# A two-helix minibinder on a bacterial acetyltransferase

The surface covered on this probable bacterial acetyltransferase is a run of short strands and their flanking loops, with aromatic and aliphatic side chains set among polar groups. The starting binder, 75 residues long, laid two helices and a connecting loop across it.

Target sequence: MLEIDGLELMGENVKSKLKSCGENVTIYPMAKIAFPHTVEIAANAKIRDFAFIFAGEGVKIGEYSDIQPHTVIWGGGKTIIGDRVSTGPGTVFLSQTYSHKTPGRKMVDGMGDEQSEILGGVLEVGNDVYIGANSTIMPVKIGEGCVIGAGSFVGKDCEPWGIYVGSPAKRVGERDR

Starting binder: DLEAQLEEMREWLRMMQQRYEKLQRMVQQIENSDDDPEEKEEQVEFIRAALANMQNKMREMEKEIQQLERQLRQQ

A model of the two together, with the target as the first chain:
Amino acid sequence: MLEIDGLELMGENVKSKLKSCGENVTIYPMAKIAFPHTVEIAANAKIRDFAFIFAGEGVKIGEYSDIQPHTVIWGGGKTIIGDRVSTGPGTVFLSQTYSHKTPGRKMVDGMGDEQSEILGGVLEVGNDVYIGANSTIMPVKIGEGCVIGAGSFVGKDCEPWGIYVGSPAKRVGERDR
Amino acid sequence: DLEAQLEEMREWLRMMQQRYEKLQRMVQQIENSDDDPEEKEEQVEFIRAALANMQNKMREMEKEIQQLERQLRQQ
Repeated sequence: MLEIDGLELMGENVKSKLKSCGENVTIYPMAKIAFPHTVEIAANAKIRDFAFIFAGEGVKIGEYSDIQPHTVIWGGGKTIIGDRVSTGPGTVFLSQTYSHKTPGRKMVDGMGDEQSEILGGVLEVGNDVYIGANSTIMPVKIGEGCVIGAGSFVGKDCEPWGIYVGSPAKRVGERDR
Repeated sequence: DLEAQLEEMREWLRMMQQRYEKLQRMVQQIENSDDDPEEKEEQVEFIRAALANMQNKMREMEKEIQQLERQLRQQ
């Protein structure tokens, strides 16, 4: 049998494996969390069906945050999602990856000095951020209160309370505080 | 059971393929944008590296699916 069985990492089964899990957290049956020992999920958060969290250096999900269906957190770097964040369905968060342009370097973990250069870094989403469906988020800081329009590519930091739309995303307004 | 595991893996692979295709289109959108060329190049480099990583993981999963399919057919 191949070592691809992840049922222990799916749904409510994964809760006991998290670094911390708050009260009233719902992890829907088809949601999957790899490397859960570095994942912290605060109270009242929801991880909906077909969300995939590929943790590495750590993932934090704040209180009442809603990780909508088909959301992917990828890359193995640190991802911090604040309180009351909605990640529109299908949104992808990319924290780190291995460079494919470094000659002679390996693109797998554990190779020491032979390992390819790691691109990216910490991805932060502030409290009260709304991210529209099918957006793509690079390792940037999205300030508190931002609205990210559906289908956006966010490749630069977003200042708090801004409204950002497009691919690539541009600031088109500001919310009231 | 084996059939349920296979179904889950196929669904996960389909979802990863959707994400791969979306990121491929994103590279084109970035390249066609009027943003600063140096910033575009950096963003494209990051996304192309992520695509390569995703492709490797999808290939690994395809092999595992094929192995399970053969195993199921032999039952």

Every structure and binding effect here was computed, not measured. Each variant was made from the baseline, the best design up to that point.

## The central strands and their neighbouring loops

Swapping in Arg19Tyr + Glu45Trp gave a far weaker predicted binder. On helix 1, Arg19 had lain against target His70, Val72, Gly90 and Val92, hydrogen-bonding to the His70 backbone. On helix 2, Glu45 had rested on target Lys101 and Leu119. The variant could not be placed reliably, and neither substitution could be blamed alone.

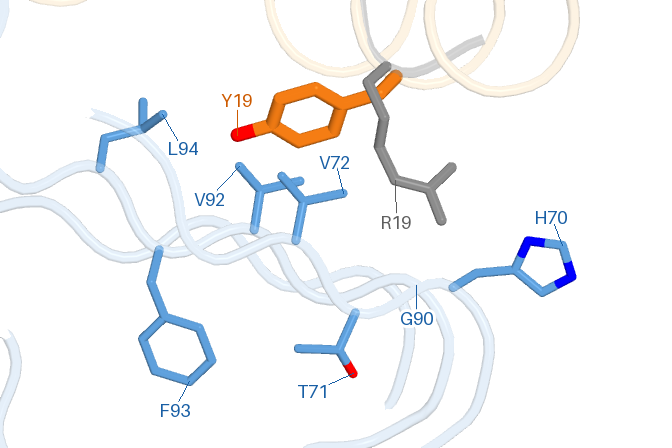
Arg19Tyr laid onto the earlier pose, with the old side chain gray, the new one orange and target residues, including His70, Val72 and Val92, blue. Only one of the repeated predictions is pictured each time, with dashes for its possible hydrogen bonds; the text counts only contacts that most of the models share.

Under Lys22Gln + Glu45Val + Asn53Glu, predicted affinity moved sharply upward, and this became the baseline. Lys22 had hydrogen-bonded to the target's Asn134 backbone; Gln22 kept that bond and added the Gly90 and Ser135 backbones and the Thr136 side chain. Where Asn53 had only grazed target Trp74 and Thr97, Glu53 hydrogen-bonded to both and to the Tyr98 backbone. Val45 gave up most of the old contact. The new polar networks probably supplied the gain, though no substitution was isolated.

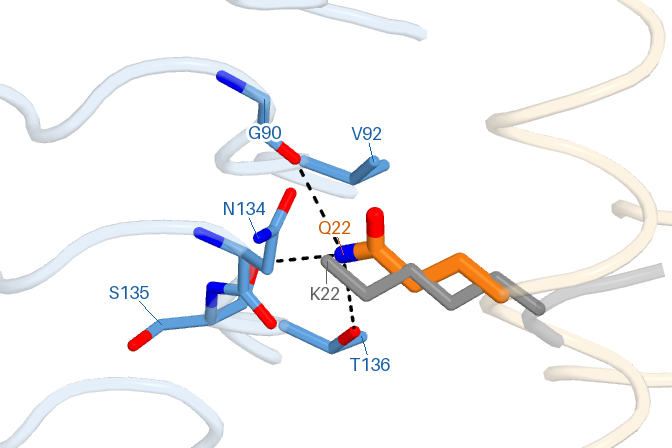
Lys22Gln beside target Gly90, Asn134, Ser135 and Thr136.

The call for Gln22Asn + Phe46Asp was that predicted binding was far down, with no trustworthy pose. Phe46 had occupied a largely nonpolar target pocket lined by Leu94, Leu119, Met138 and Pro139. Aspartate would put a charge there, while the shorter Asn22 might fall short of glutamine's partners.

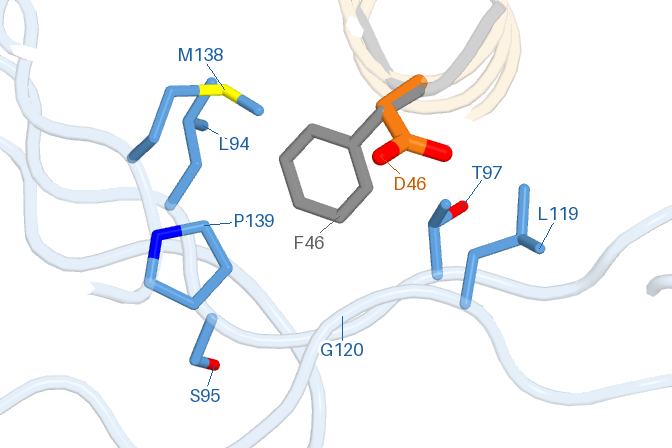
Phe46Asp laid onto the earlier pose, among target Leu94, Leu119, Met138 and Pro139.

With Gln18Glu + Glu53Tyr swapped in, the binder ended up far weaker in the prediction, its placement uncertain. Gln18 had merely brushed target His70, so the likelier cause was a bulky ring displacing the Glu53 carboxylate from target Trp74, Thr97 and Tyr98.

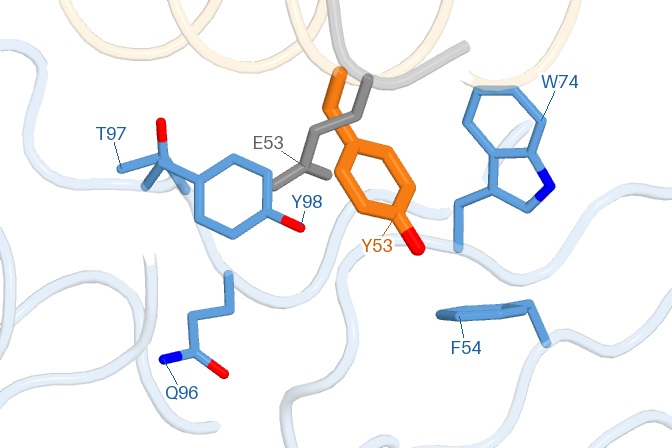
Glu53Tyr beside target Trp74, Thr97 and Tyr98.

## Helix 2, its pocket and the lysine rim

Under Glu39Asp + Phe46Tyr, computed affinity fell steeply. Asp39 preserved the salt bridge to target Lys156. Tyr46 stayed in the pocket but lost phenylalanine's contacts with target Ser95, Gln96 and Gly120, and binder Glu53 lost its bond to the Tyr98 backbone. The added hydroxyl may have kept the ring from seating fully.

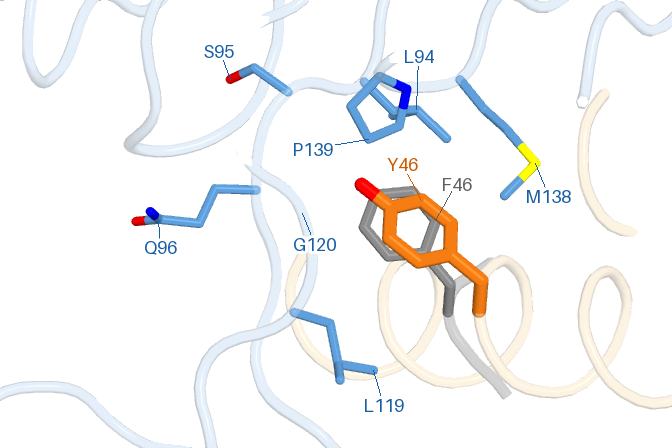
Phe46Tyr among target Leu94, Ser95, Gln96 and Gly120.

For Glu60Ser, the prediction was flat binding, and the baseline stood. Either side chain only skimmed target Leu2, which suggested a peripheral position. Contacts lost elsewhere, with target Phe153 and Leu94, carried no evident cost.

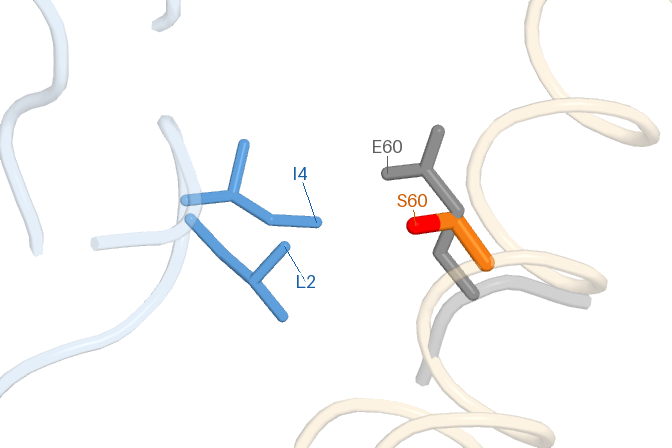
Glu60Ser near target Leu2 and Ile4.

Swapping in Asp35Glu + Phe46Tyr left a much weaker predicted binder with no dependable pose. Asp35, in the binder's loop, had formed a salt bridge with target Lys170, which a longer side chain might disturb. Still, this second large loss involving Tyr46 cast further suspicion on the hydroxyl.

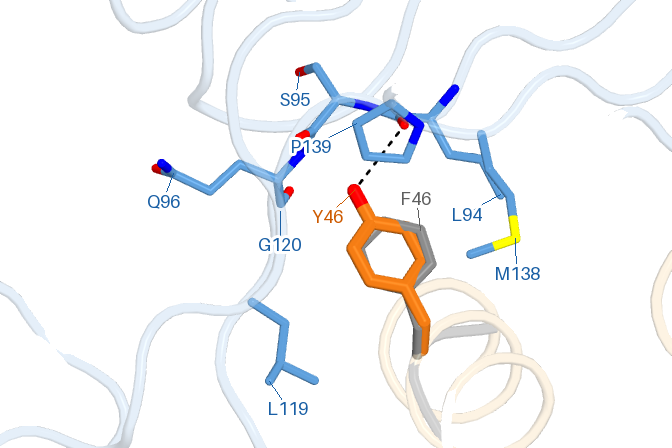
Phe46Tyr with target Leu94, Leu119, Met138 and Pro139.

Under Arg19Leu + Glu39Arg + Phe46Ile, modelled affinity dropped a long way, and the complex was unresolved. Leucine could not make Arg19's hydrogen bond to the target's Gly90 backbone, Arg39 would bring like charge toward target Lys156, and isoleucine lacked Phe46's flat ring. Any of these could have contributed.

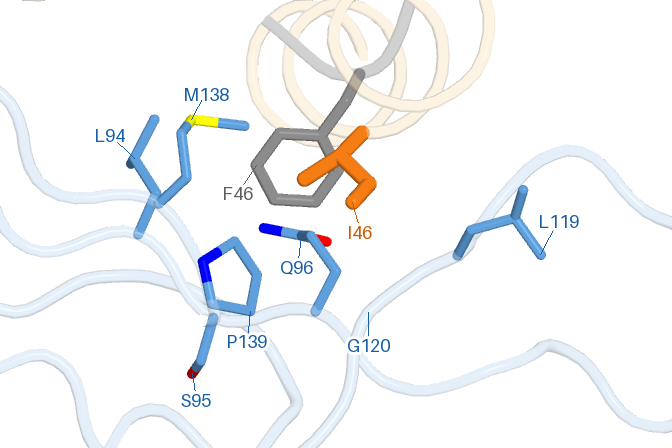
Phe46Ile among target Leu94, Leu119, Met138 and Pro139.

The call for Asp35Glu + Glu39Lys was that predicted binding was down. Glu35 leaned on target Pro168 instead of pairing with Lys170, and Lys39 hardly reached target Gly155 and Lys156. Losing the salt bridges plausibly explained the decline, which was milder than for the variants that had replaced Phe46.

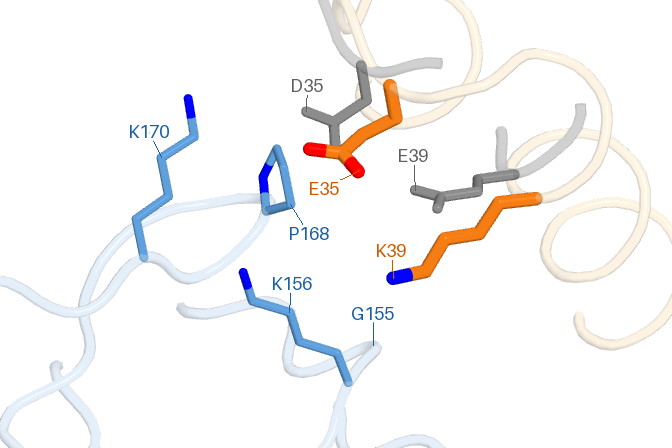
Asp35Glu + Glu39Lys near target Gly155, Lys156, Pro168 and Lys170.

Swapping in Phe46Ser alone produced a far weaker binder in the model, with no convincing placement. Small, polar serine presumably left the space between target Leu94, Leu119 and Met138 empty. Here the loss belonged unambiguously to position 46.

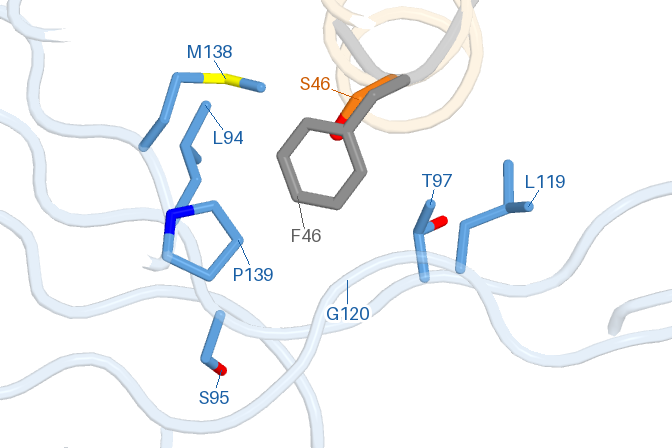
Phe46Ser laid onto the earlier pose, among target Leu94, Leu119 and Met138.

Under Gln43Trp, predicted affinity moved upward, and the substitution joined the baseline. Gln43 had touched target Met138 and Phe153. Trp43 gave up Met138 but spread across Phe153, Gly155, Lys156 and Pro168, hydrogen-bonding to the Gly155 backbone. An indole offers both a broad nonpolar face and a hydrogen-bond donor, which apparently suited this rim.

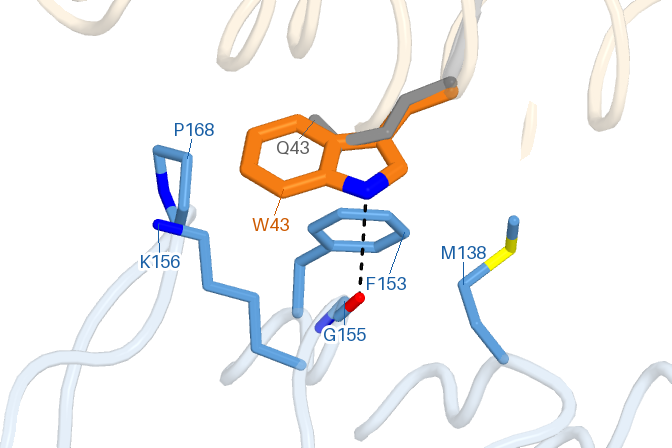
Gln43Trp against target Phe153, Gly155, Lys156 and Pro168.

## The helix 1 face and the flanks of helix 2

For Met26Ala + Leu51Ala, the computed call was that binding was up, and both were carried forward. Met26 had lain on target Thr136 and Phe153, whereas Ala26 only grazed Phe153 and Ser167. Position 51 made no lasting contact in either form. Binder Arg19 gained a hydrogen bond to target Asn134, while binder Leu23 drew back from Leu94 and Thr136. Less bulk may have let helix 1 resettle, but the contacts did not clearly explain the gain.

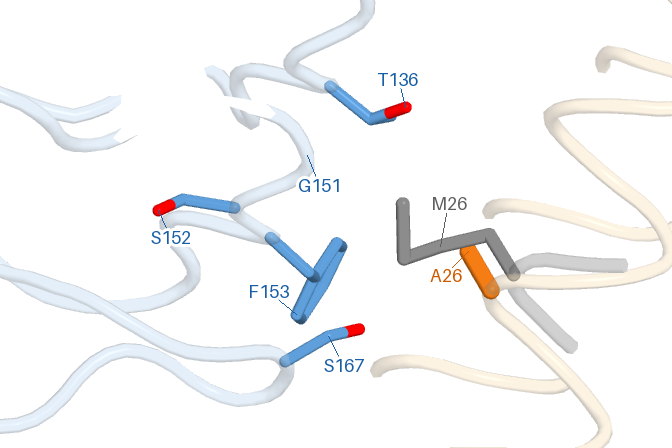
Met26Ala near target Thr136, Phe153 and Ser167.

With Trp12Tyr + Glu41Tyr + Lys57Arg swapped in, the design was predicted to bind much like the baseline and was not kept. Tyr12 retained tryptophan's contacts with target Lys32, Phe50 and Phe52 and added hydrogen bonds to the Met30 and Lys32 backbones. Position 41, previously out of contact, now brushed target Lys101. Arg57 reached target Phe54 as well as Trp74, but binder Glu53 lost its Trp74 hydrogen bond, so gains and losses may have cancelled.

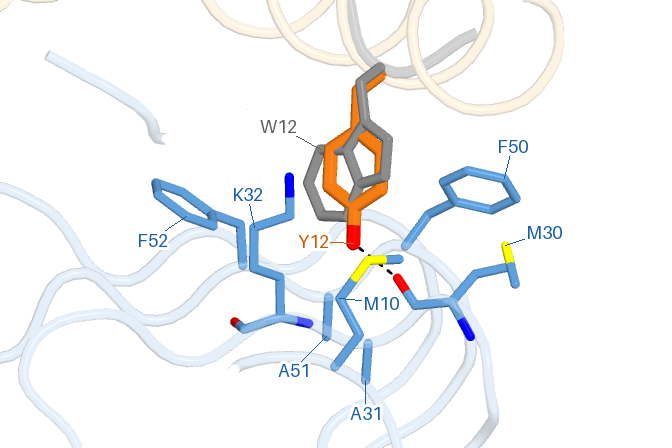
Trp12Tyr beside target Met30, Lys32, Phe50 and Phe52.

Under Ala26Val + Val45Glu, expected affinity hardly moved, leaving the baseline unchanged. Val26 restored contact with target Phe153, and Glu45 regained target Lys101 and Leu119 while hydrogen-bonding to Ser99. These contacts brought no net benefit, and the result hinted that Val45 had mattered little in the earlier gain.

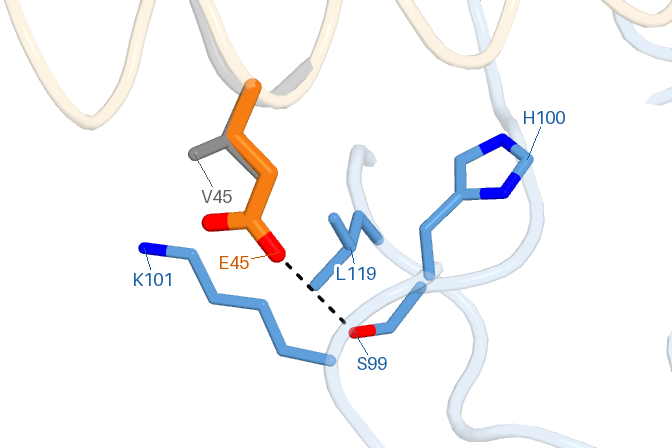
Val45Glu beside target Ser99, Lys101 and Leu119.

The prediction for Leu23Asp + Glu39Ala was that binding was far down. Leu23 had sat loosely over target Val92, Leu94 and Thr136; Asp23 kept only a glancing contact with Thr136, and Ala39 forfeited the salt bridge to target Lys156. The binder shifted, and helix 1 lost contacts with target Lys32, Val72 and Trp74. A carboxylate over nonpolar surface probably compounded the missing bridge.

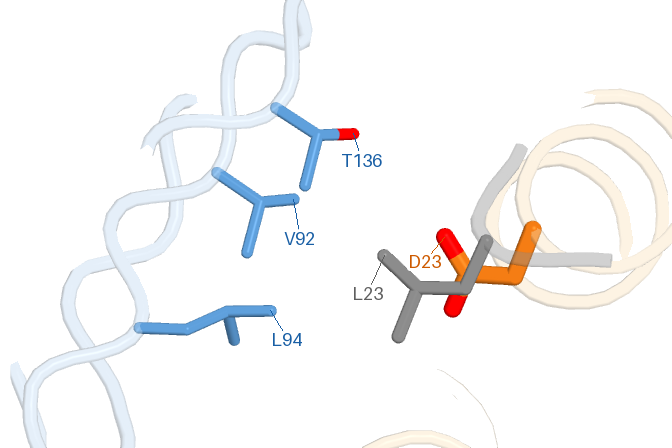
Leu23Asp near target Val92, Leu94 and Thr136.

Swapping in Gln18Arg left predicted binding about level with the baseline, which was retained. Arginine, like glutamine, scarcely met target His70, so the added charge seemed to find no partner.

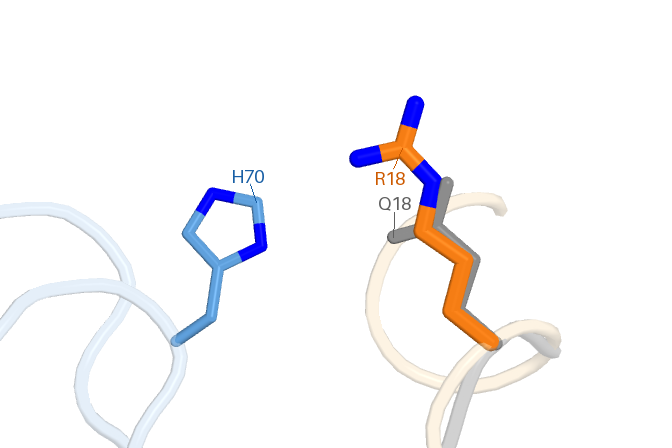
Gln18Arg near target His70.

Under Arg19Phe, computed affinity moved downward. Arg19 had stretched over target Val72, Gly90 and Val92, hydrogen-bonding to the Gly90 backbone and to Asn134. Phe19 kept only Val72, and binder Glu53 lost its bond to target Trp74. The site appeared to prefer a long, flexible stem with a polar tip over a rigid ring.

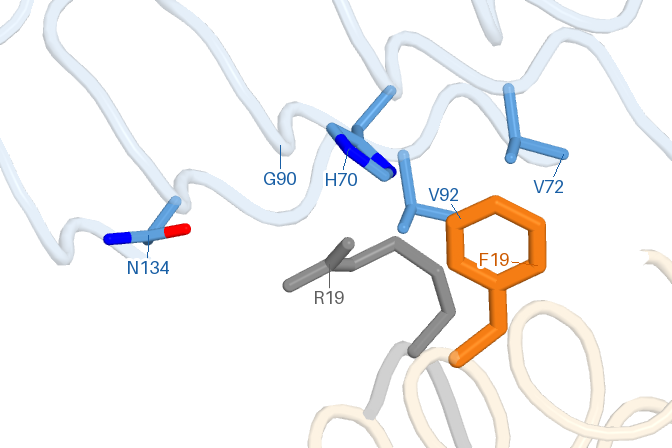
Arg19Phe among target Val72, Gly90, Val92 and Asn134.

## The whole interface

The best design carried Lys22Gln + Met26Ala + Gln43Trp + Glu45Val + Leu51Ala + Asn53Glu. It was predicted to bind far better than the start, with a confidently modelled interface.

Final binder: DLEAQLEEMREWLRMMQQRYEQLQRAVQQIENSDDDPEEKEEWVVFIRAAAAEMQNKMREMEKEIQQLERQLRQQ

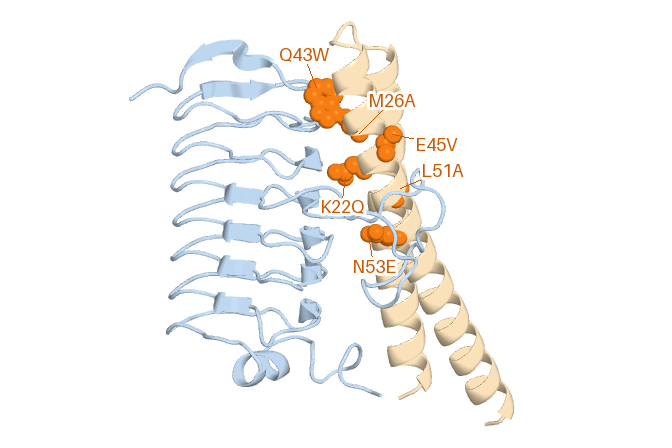
The final complex, with the target pale blue, the binder pale orange and side chains that differ from the start as orange spheres.

The predictions favored a binder with phenylalanine at position 46, filling the target pocket around Leu94, Leu119 and Met138, and tryptophan at 43, covering target Phe153 and Pro168. Alongside these, they favored side chains that hydrogen-bond to exposed target backbone: arginine at 19, plus glutamine at 22 and glutamate at 53, a pair whose contributions were never separated. Binder Asp35 and Glu39 suited the target's rim lysines, and alanines at 26 and 51 helped when introduced together.

Binder positions 18 and 60 tolerated the single substitutions tried, as did 12, 26, 41, 45 and 57 in combinations, where extra contacts did not improve predicted binding. The models argued against replacing Phe46, even with tyrosine, putting a ring at 19, or giving up the rim salt bridges, and less certainly against an acid at 23 or a bulky aromatic at 53.